Nanobody substitutions against a molybdopterin synthase sulfur carrier subunit

The target is the molybdopterin synthase sulfur carrier subunit from Euryarchaeota.

Target sequence: MSVKIRFFARFRELLGTDVLATPAPGMTLSGLVKDVAGENKEGYDAIFDEQGAFREFVILMRNTKRVDTADAEKILVTDGDEVAVFPPVAGG

Starting nanobody, numbered sequentially along the chain: QLQLVESGGGLVQAGGSMRLSCAASRNIDDYSMGWHRQAPGKQRELVAKILPGVILQADSVKGRFTISRDNTKNTVYLQMNSLKVEDTAVYYCAASLRLGSADYWGQGTQVTVSS

Structure prediction before any mutation:
């Protein structure tokens, strides 16, 4: 099983290069993003709060479709998934 | 305190293969183990990491590099095939007990790929 994770804007500056993951069966979308973001504490803390939940304005995409971050623990990743993580768009 | 010592680096021609080893000073069963590299003038980047339930790797090494571990020997390996000049870097072994940056780092081993 192969899943690609991409970080954008500030998250890309903190977490760097696109990551290819080989998760075991049963990996959730949120669990996978946590494992990848865990490479950099500042990057992890920018995406997740102290409770391990996605911060309110983080945008999570799966296969070009936006996913409600509250549902990410219920979604299992599948072979060929592409996951993208964006920070909020600054409105001022 | 966990100590990590890398070995197996050196000079290799492009297209060649090399296997890096990382010997740990004590049991590594509870650690997530990984390899990072730093090329001259660049930031250190993840190459590959074994976590519970997932293996991570940089997309740039897809199909060419394989990470493995032997907990009975407290050793982690990086098999590098189809080496390219851009793979030239110092390769570091790293160990983590929890999510976040690595808790322990080796001193690194130089890998130089010549064309």
């Amino acid at each position: 099983m192969s899943v690609k994770i991409r970080f954008f804007a500030r998250f890309r500056e903190l977490l760097g290069t696109d990551v290819l993951a080989t998760p075991a069966p049963g990996m959730t979308l949120s669990g996978l993003v946590k494992d990848v973001a865990g490479e950099n504490k500042e990057g992890y803390d920018a995406i997740f709060d102290e409770q391990g939940a996605f911060r309110e304005f983080v945008i999570l995409m799966r296969n070009t479709k936006r996913v409600d971050t509250a549902d990410a623990e219920k979604i299992l990743v599948t072979d060929g998934d592409e996951v993208a993580v964006f920070p909020p768009v600054a409105g001022g | 305190q966990l100590q990590l010592v890398e070995s197996g680096g050196g000079l290799v021609q492009a297209g060649g293969s090399m296997r890096l080893s990382c010997a740990a000073s004590r049991n590594i069963d509870d650690y997530s183990m990984g390899w990072h590299r730093q090329a001259p003038g660049k930031q250190r980047e993840l190459v590959a990491k074994i976590l519970p339930g997932v293996i991570l790797q940089a997309d740039s090494v897809k199909g060419r590099f394989t990470i493995s571990r032997d907990n009975t020997k407290n050793t982690v390996y990086l098999q590098m095939n189809s080496l390219k000049v851009e793979d030239t870097a110092v390769y570091y072994c790293a160990a983590s007990l929890r999510l976040g940056s690595a808790d322990y780092w080796g001193q690194g081993t130089q890998v130089t790929v010549s064309s």

All structures and binding effects described here are predicted by computation, and none has been measured in a laboratory.

The first variant makes L56G and G100A in the starting design, which is the incumbent, or best design so far. L56 in CDR2 packs against target V19, A21 and V36, while G100 in CDR3 shares a backbone hydrogen bond with target G38. Computed binding goes down sharply, and the nanobody cannot be placed reliably on the target. Glycine probably leaves a hydrophobic patch uncovered, although the alanine may also contribute.

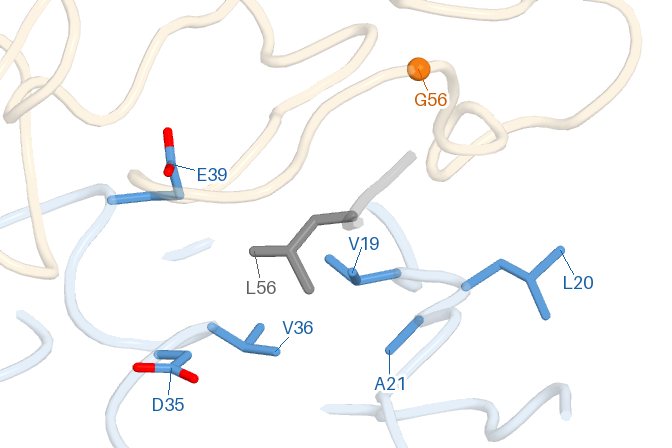
L56G overlaid on the incumbent's pose near target V19, A21 and V36, with the old side chain gray, the new residue orange and target residues blue. Throughout, dashed lines are the polar contacts of just the one model drawn; the text follows the consensus of the predictions, so the two can differ.

L51N and L56N replace two CDR2 leucines, of which L51 grazes target D35 and L56 covers the hydrophobic patch. This is a much poorer predicted binder, with no dependable binding mode. Asparagine is close to leucine in size, but its polar amide is likely a poor partner for the target's valine and alanine side chains.

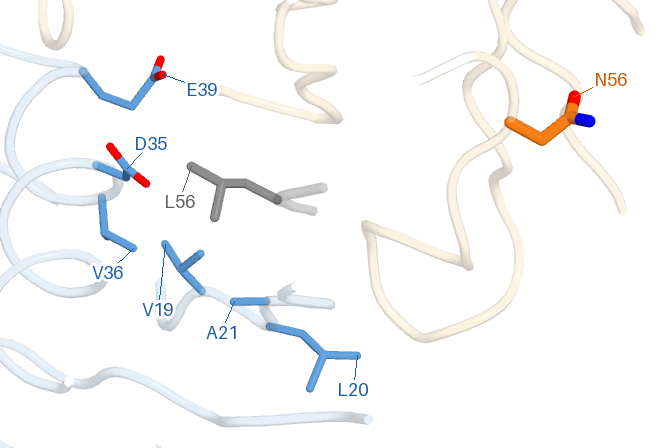
L56N overlaid on the incumbent's pose, beside target V19, A21 and V36.

The next variant combines L51F, near target D35, with L99F in CDR3, where leucine rests against target Y44. The pair is expected to reduce affinity greatly. The modelled complex is too uncertain to supply contacts. Both substitutions preserve hydrophobicity, so the bulk or flat shape of a ring may be the difficulty at one or both sites.

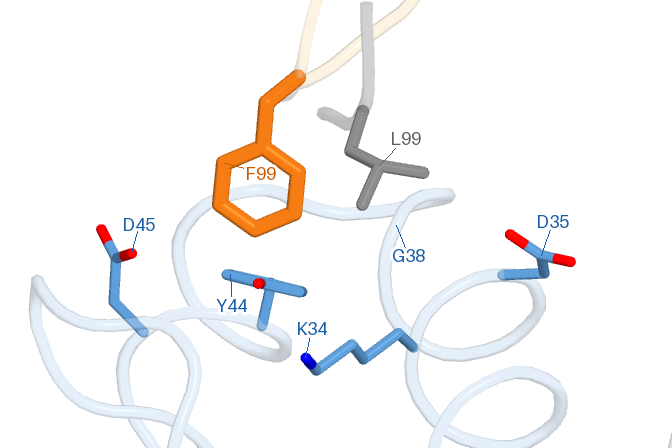
L99F superimposed on the incumbent's pose, near target G38 and Y44.

G53T and V54I alter neighbors in CDR2. G53 forms a backbone hydrogen bond with target A24, and V54 sits among target A21, P23, M27 and D35. Computed binding goes down, and the nanobody's placement becomes doubtful. A branched threonine could restrict the turn, or the longer isoleucine could crowd its site.

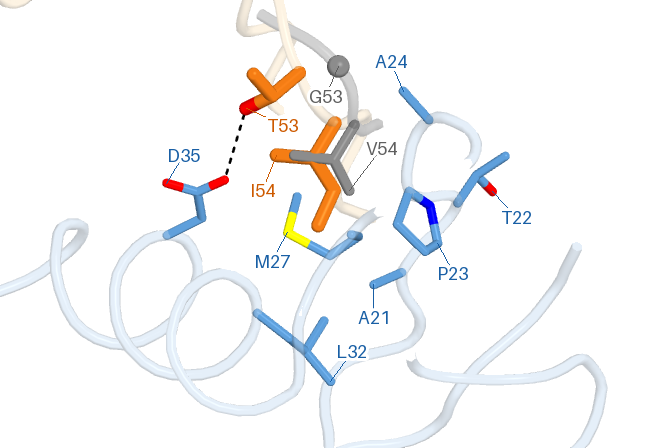
G53T and V54I with target A21, P23, A24, M27 and D35.

V54Y and L56R change the two aliphatic side chains that meet target A21, with V54 also reaching target P23 and L56 reaching target V19 and V36. The result is a far poorer predicted binder with no trustworthy pose, so the starting design remains the incumbent. Tyrosine may be too large for its site, and arginine would bring a charge onto a nonpolar surface.

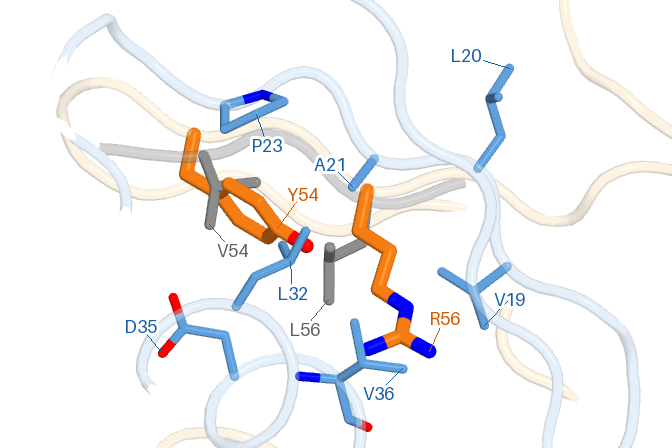
V54Y and L56R overlaid on the incumbent's pose, near target V19, A21, P23 and V36.

G53H and G100Q give side chains to two glycines whose backbones bond to target A24 and G38, respectively. Together they are expected to enhance affinity, and this variant becomes the incumbent. H53 keeps the bond to target A24, packs against target M27 and D35, and bonds to D35 through its backbone. Q100 loses the bond to target G38 and only brushes target K41.

Elsewhere, binder S32 gains a hydrogen bond to target E39, and binder L51 settles against target V36 and E39. Binder K49, V54 and L56 lose their packing with target E39, M27 and V36, respectively. The histidine's added contacts are a plausible source of the gain, but the interface shifts broadly and neither substitution is tested alone.

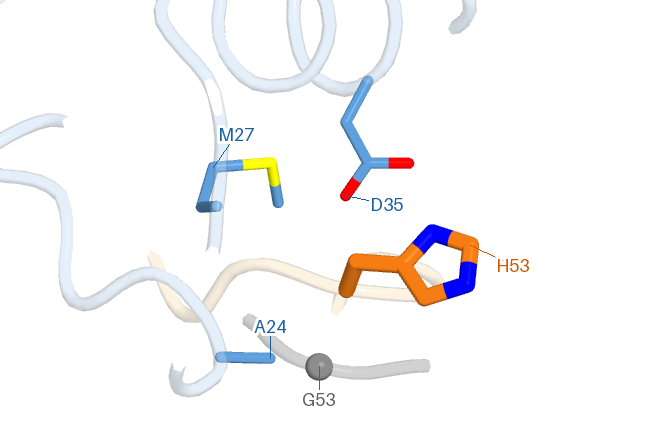
G53H beside target A24, M27 and D35.

On this new background, S96P and R98K alter CDR3. S96 hydrogen bonds to target E39. R98 forms salt bridges with target D35 and E39, bonds to the D35 backbone and lies against target D35 and G38. Computed binding drops steeply. P96 has no persistent contact, and K98 scarcely reaches target G38. Binder L56 regains target V36 while binder L51 loses it, and binder P52 and H53 each give up an interaction with target D35. Keeping a positive charge does not preserve the network here, perhaps because proline both removes a hydroxyl and reshapes the loop.

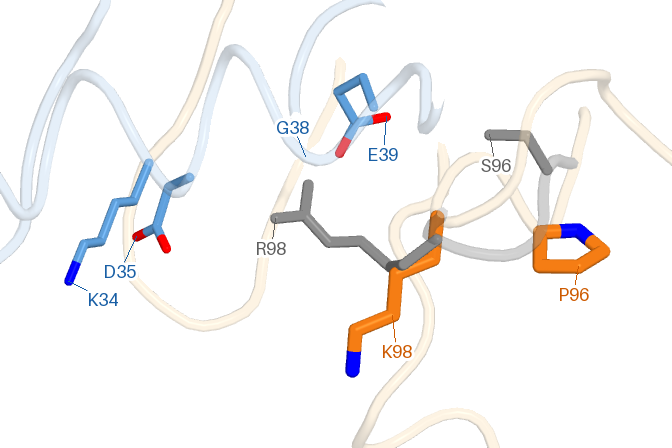
S96P and R98K with target D35, G38 and E39.

I55S is paired with R98H. I55 in CDR2 bonds backbone to backbone with target T22, while R98 bridges the acidic residues of the target helix. A large reduction in affinity is expected, and no reliable complex emerges. Histidine is shorter than arginine and mostly neutral, so it is unlikely to keep the salt bridges. Serine could make the same backbone bond as isoleucine, but may support the extended strand less well.

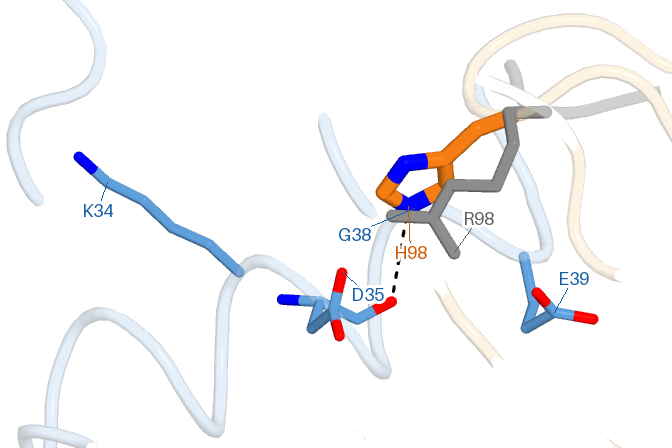
R98H near target K34, D35, G38 and E39.

P52R and R98E add an arginine to CDR2, where proline leans on target D35, and reverse the charge that pairs with target D35 and E39. This variant is a much poorer predicted binder. R52 finds no lasting partner, and E98 puts a negative charge close to target D35. Binder H53 exchanges its packing and backbone bond with that aspartate for another hydrogen bond, and binder L51 leaves target V36. Repulsion from the acidic helix is a likely contributor.

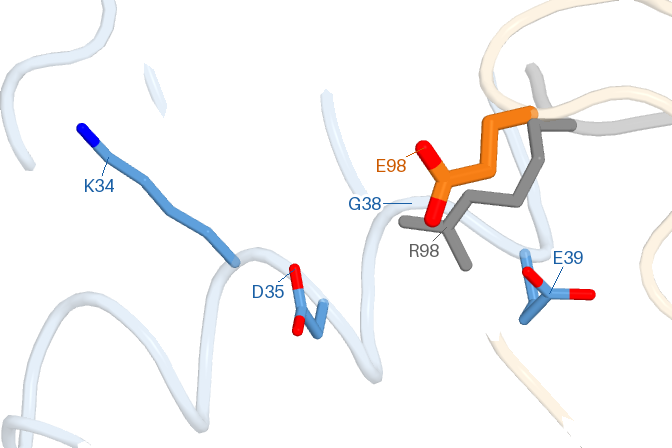
R98E beside target D35, G38 and E39.

Next come K49Y and L99E. K49 in CDR2 forms a salt bridge with target E39, and L99 in this incumbent bonds to the backbone of target G38 while packing against G38 and target Y44. Computed binding goes down by a wide margin, leaving the pose unresolved. Tyrosine cannot replace the ion pair and glutamate is a poor substitute for a hydrophobic contact, so either could be responsible.

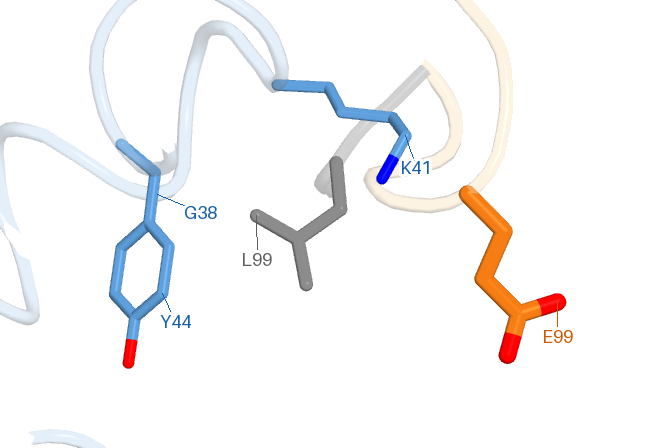
L99E overlaid on the incumbent's pose, with target G38, K41 and Y44.

P52I and V54P move a proline along CDR2. P52 touches target D35, while V54 contacts target A21, P23, L32 and D35 and bonds to D35 through its backbone. These substitutions are expected to reduce affinity severely. No credible pose is available to explain why, but proline at 54 lacks the backbone NH needed to donate that bond, and relocating it may distort the turn.

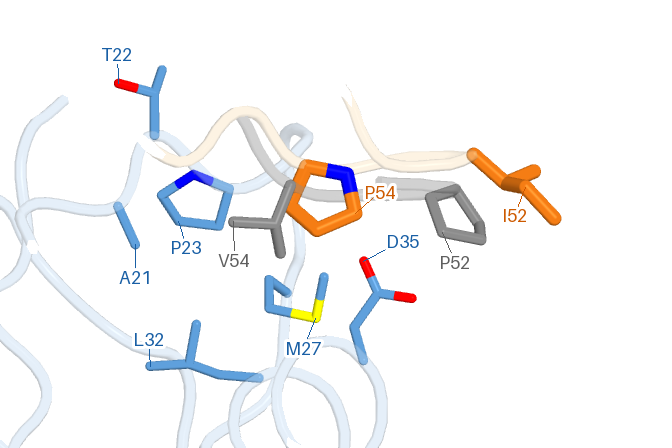
P52I and V54P superimposed on the incumbent's pose, near target A21, P23, L32 and D35.

V54L and L56I reshape the valine that lies between the target's strand and helix and the leucine that covers target V19 and A21. The variant is a poorer predicted binder. L54 retains the valine's packing partners but loses the backbone bond to target D35, and I56 keeps only target V19. Binder L51, P52 and H53 also shed contacts, suggesting that altered length and branching disturb how the whole loop sits.

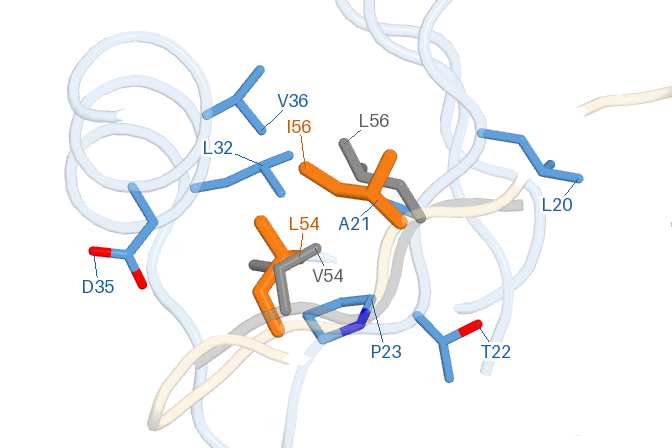
V54L and L56I with target A21, P23, L32 and D35.

H53G and L99P restore glycine where histidine meets target A24, M27 and D35, and place proline where leucine meets target G38 and Y44. Computed binding goes down. G53 keeps only the backbone bond to target A24, and neighboring V54 loses its bond to target D35. P99 still touches target Y44 but no longer bonds to target G38, as might be expected without a backbone NH. Losses in both loops probably contribute.

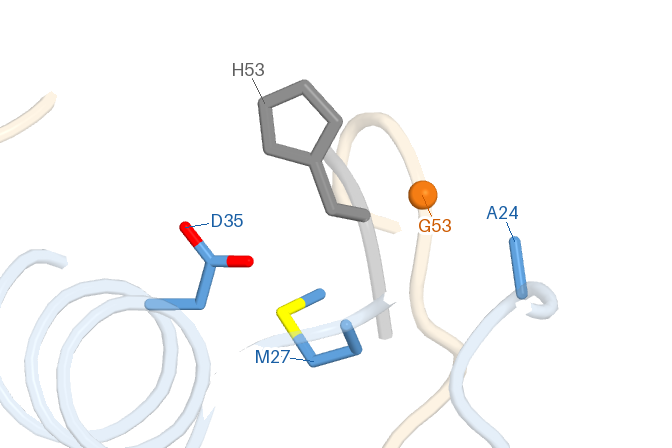
H53G with target A24, M27 and D35.

V54S and R98Y replace the valine packed among target A21, P23, L32 and D35 and the arginine paired with target D35 and E39. This is a far better predicted binder, and it becomes the incumbent, retaining H53 and Q100. S54 gives up the packing but keeps the backbone bond to target D35 and adds a side-chain hydrogen bond to it. Y98 lies along target K34, D35 and G38 and bonds to the K34 backbone.

Binder L56 recovers target V36, while binder P52 and H53 lose packing with target D35 and M27, respectively. A small hydroxyl may satisfy the aspartate better than valine can, and an aromatic ring may fit well over the helix surface left open by a glycine. Their shares of the gain cannot be separated, but the arginine's salt bridges are evidently dispensable in this combination.

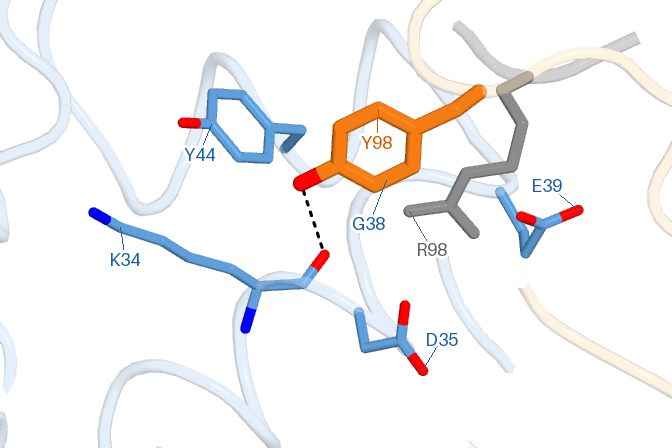
R98Y alongside target K34, D35, G38 and E39.

P52E and S54Q are made on this incumbent, in which P52 skims target D35 and E39 and S54 hydrogen bonds to D35. Computed binding falls sharply, and the binding mode is uncertain. Glutamate would approach two acidic side chains, while glutamine is probably too long to reproduce the serine's geometry.

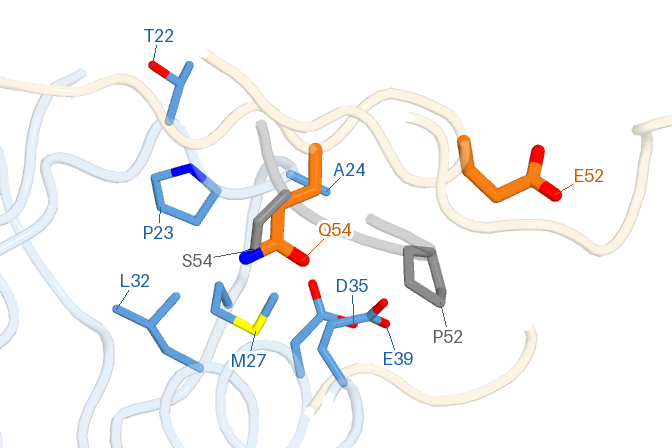
P52E and S54Q overlaid on the incumbent's pose, near target P23, D35 and E39.

P52Q and S54T revisit the same lightly engaged proline and the serine bonded to target D35. Expected affinity is essentially unchanged, and the incumbent stays. Q52 only grazes target D35. T54 preserves the serine's backbone and side-chain bonds and adds packing against target A21 and P23. This suggests that a short hydroxyl-bearing side chain is the useful feature at 54, and that proline is not essential at 52.

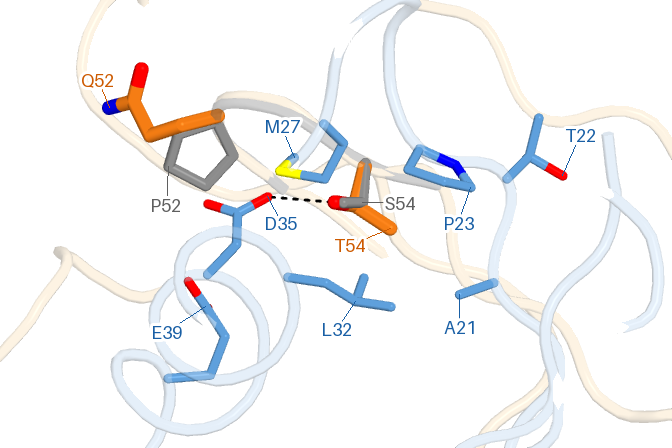
P52Q and S54T with target A21, P23 and D35.

H53N and Y98P replace the histidine that engages target A24 and D35 and the tyrosine lying along target K34, D35 and G38. Computed binding stays about level, and neither substitution is carried forward. N53 keeps the backbone bonds to target A24 and D35 without the packing, while P98 makes only glancing contact with target G38 and E39. The contacts do not explain why losing the tyrosine costs so little. Asparagine may compensate, or S54 may account for more of the earlier gain than Y98.

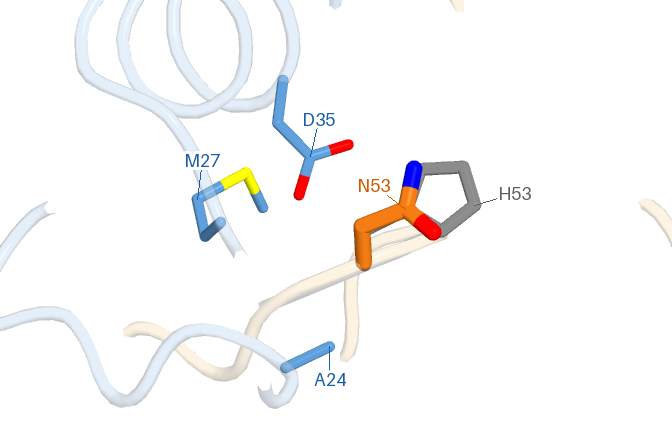
H53N near target A24, M27 and D35.

The best design overall carries G53H, V54S, R98Y and G100Q. It is a far better predicted binder than the starting nanobody, and its interface is modelled with confidence.

Final sequence: QLQLVESGGGLVQAGGSMRLSCAASRNIDDYSMGWHRQAPGKQRELVAKILPHSILQADSVKGRFTISRDNTKNTVYLQMNSLKVEDTAVYYCAASLYLQSADYWGQGTQVTVSS

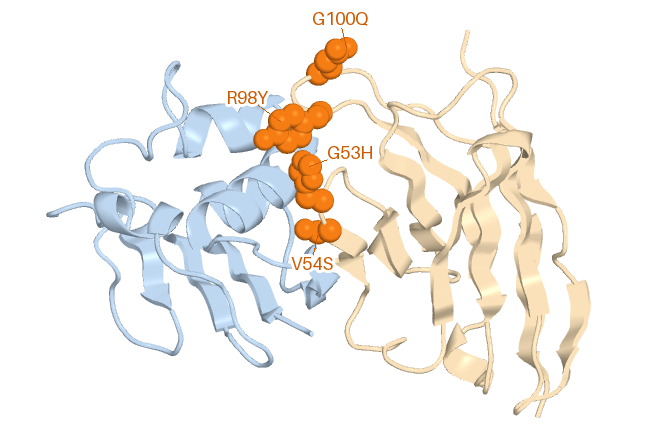
The final complex, with the target pale blue, the nanobody pale orange and the side chains that differ from the start shown as orange spheres.

The predictions favor a binder that pairs CDR2 with the target's strand while supplying hydrogen bonds to its acidic helix. The backbones of binder residues 53, 55 and 57 bond to target A24, T22 and L20. Target D35 is met by the backbones of binder 53 and 54 and by a short hydroxyl side chain at 54, either serine or threonine. Histidine suits position 53, and asparagine appears compatible. Target E39 is surrounded by binder S32, K49 and S96. Leucine is favored at binder 51 and 56, covering target V36 and A21, and at 99, against target G38 and Y44. Tyrosine fits at 98, but neither its ring nor a positive charge appears essential.

The predictions argue against acidic residues near target D35 and E39, long side chains or proline at binder 54, proline at 96 or 99, and replacement of K49, I55 or the three leucines. Because every variant changes two positions, each of these preferences is an inference from paired substitutions.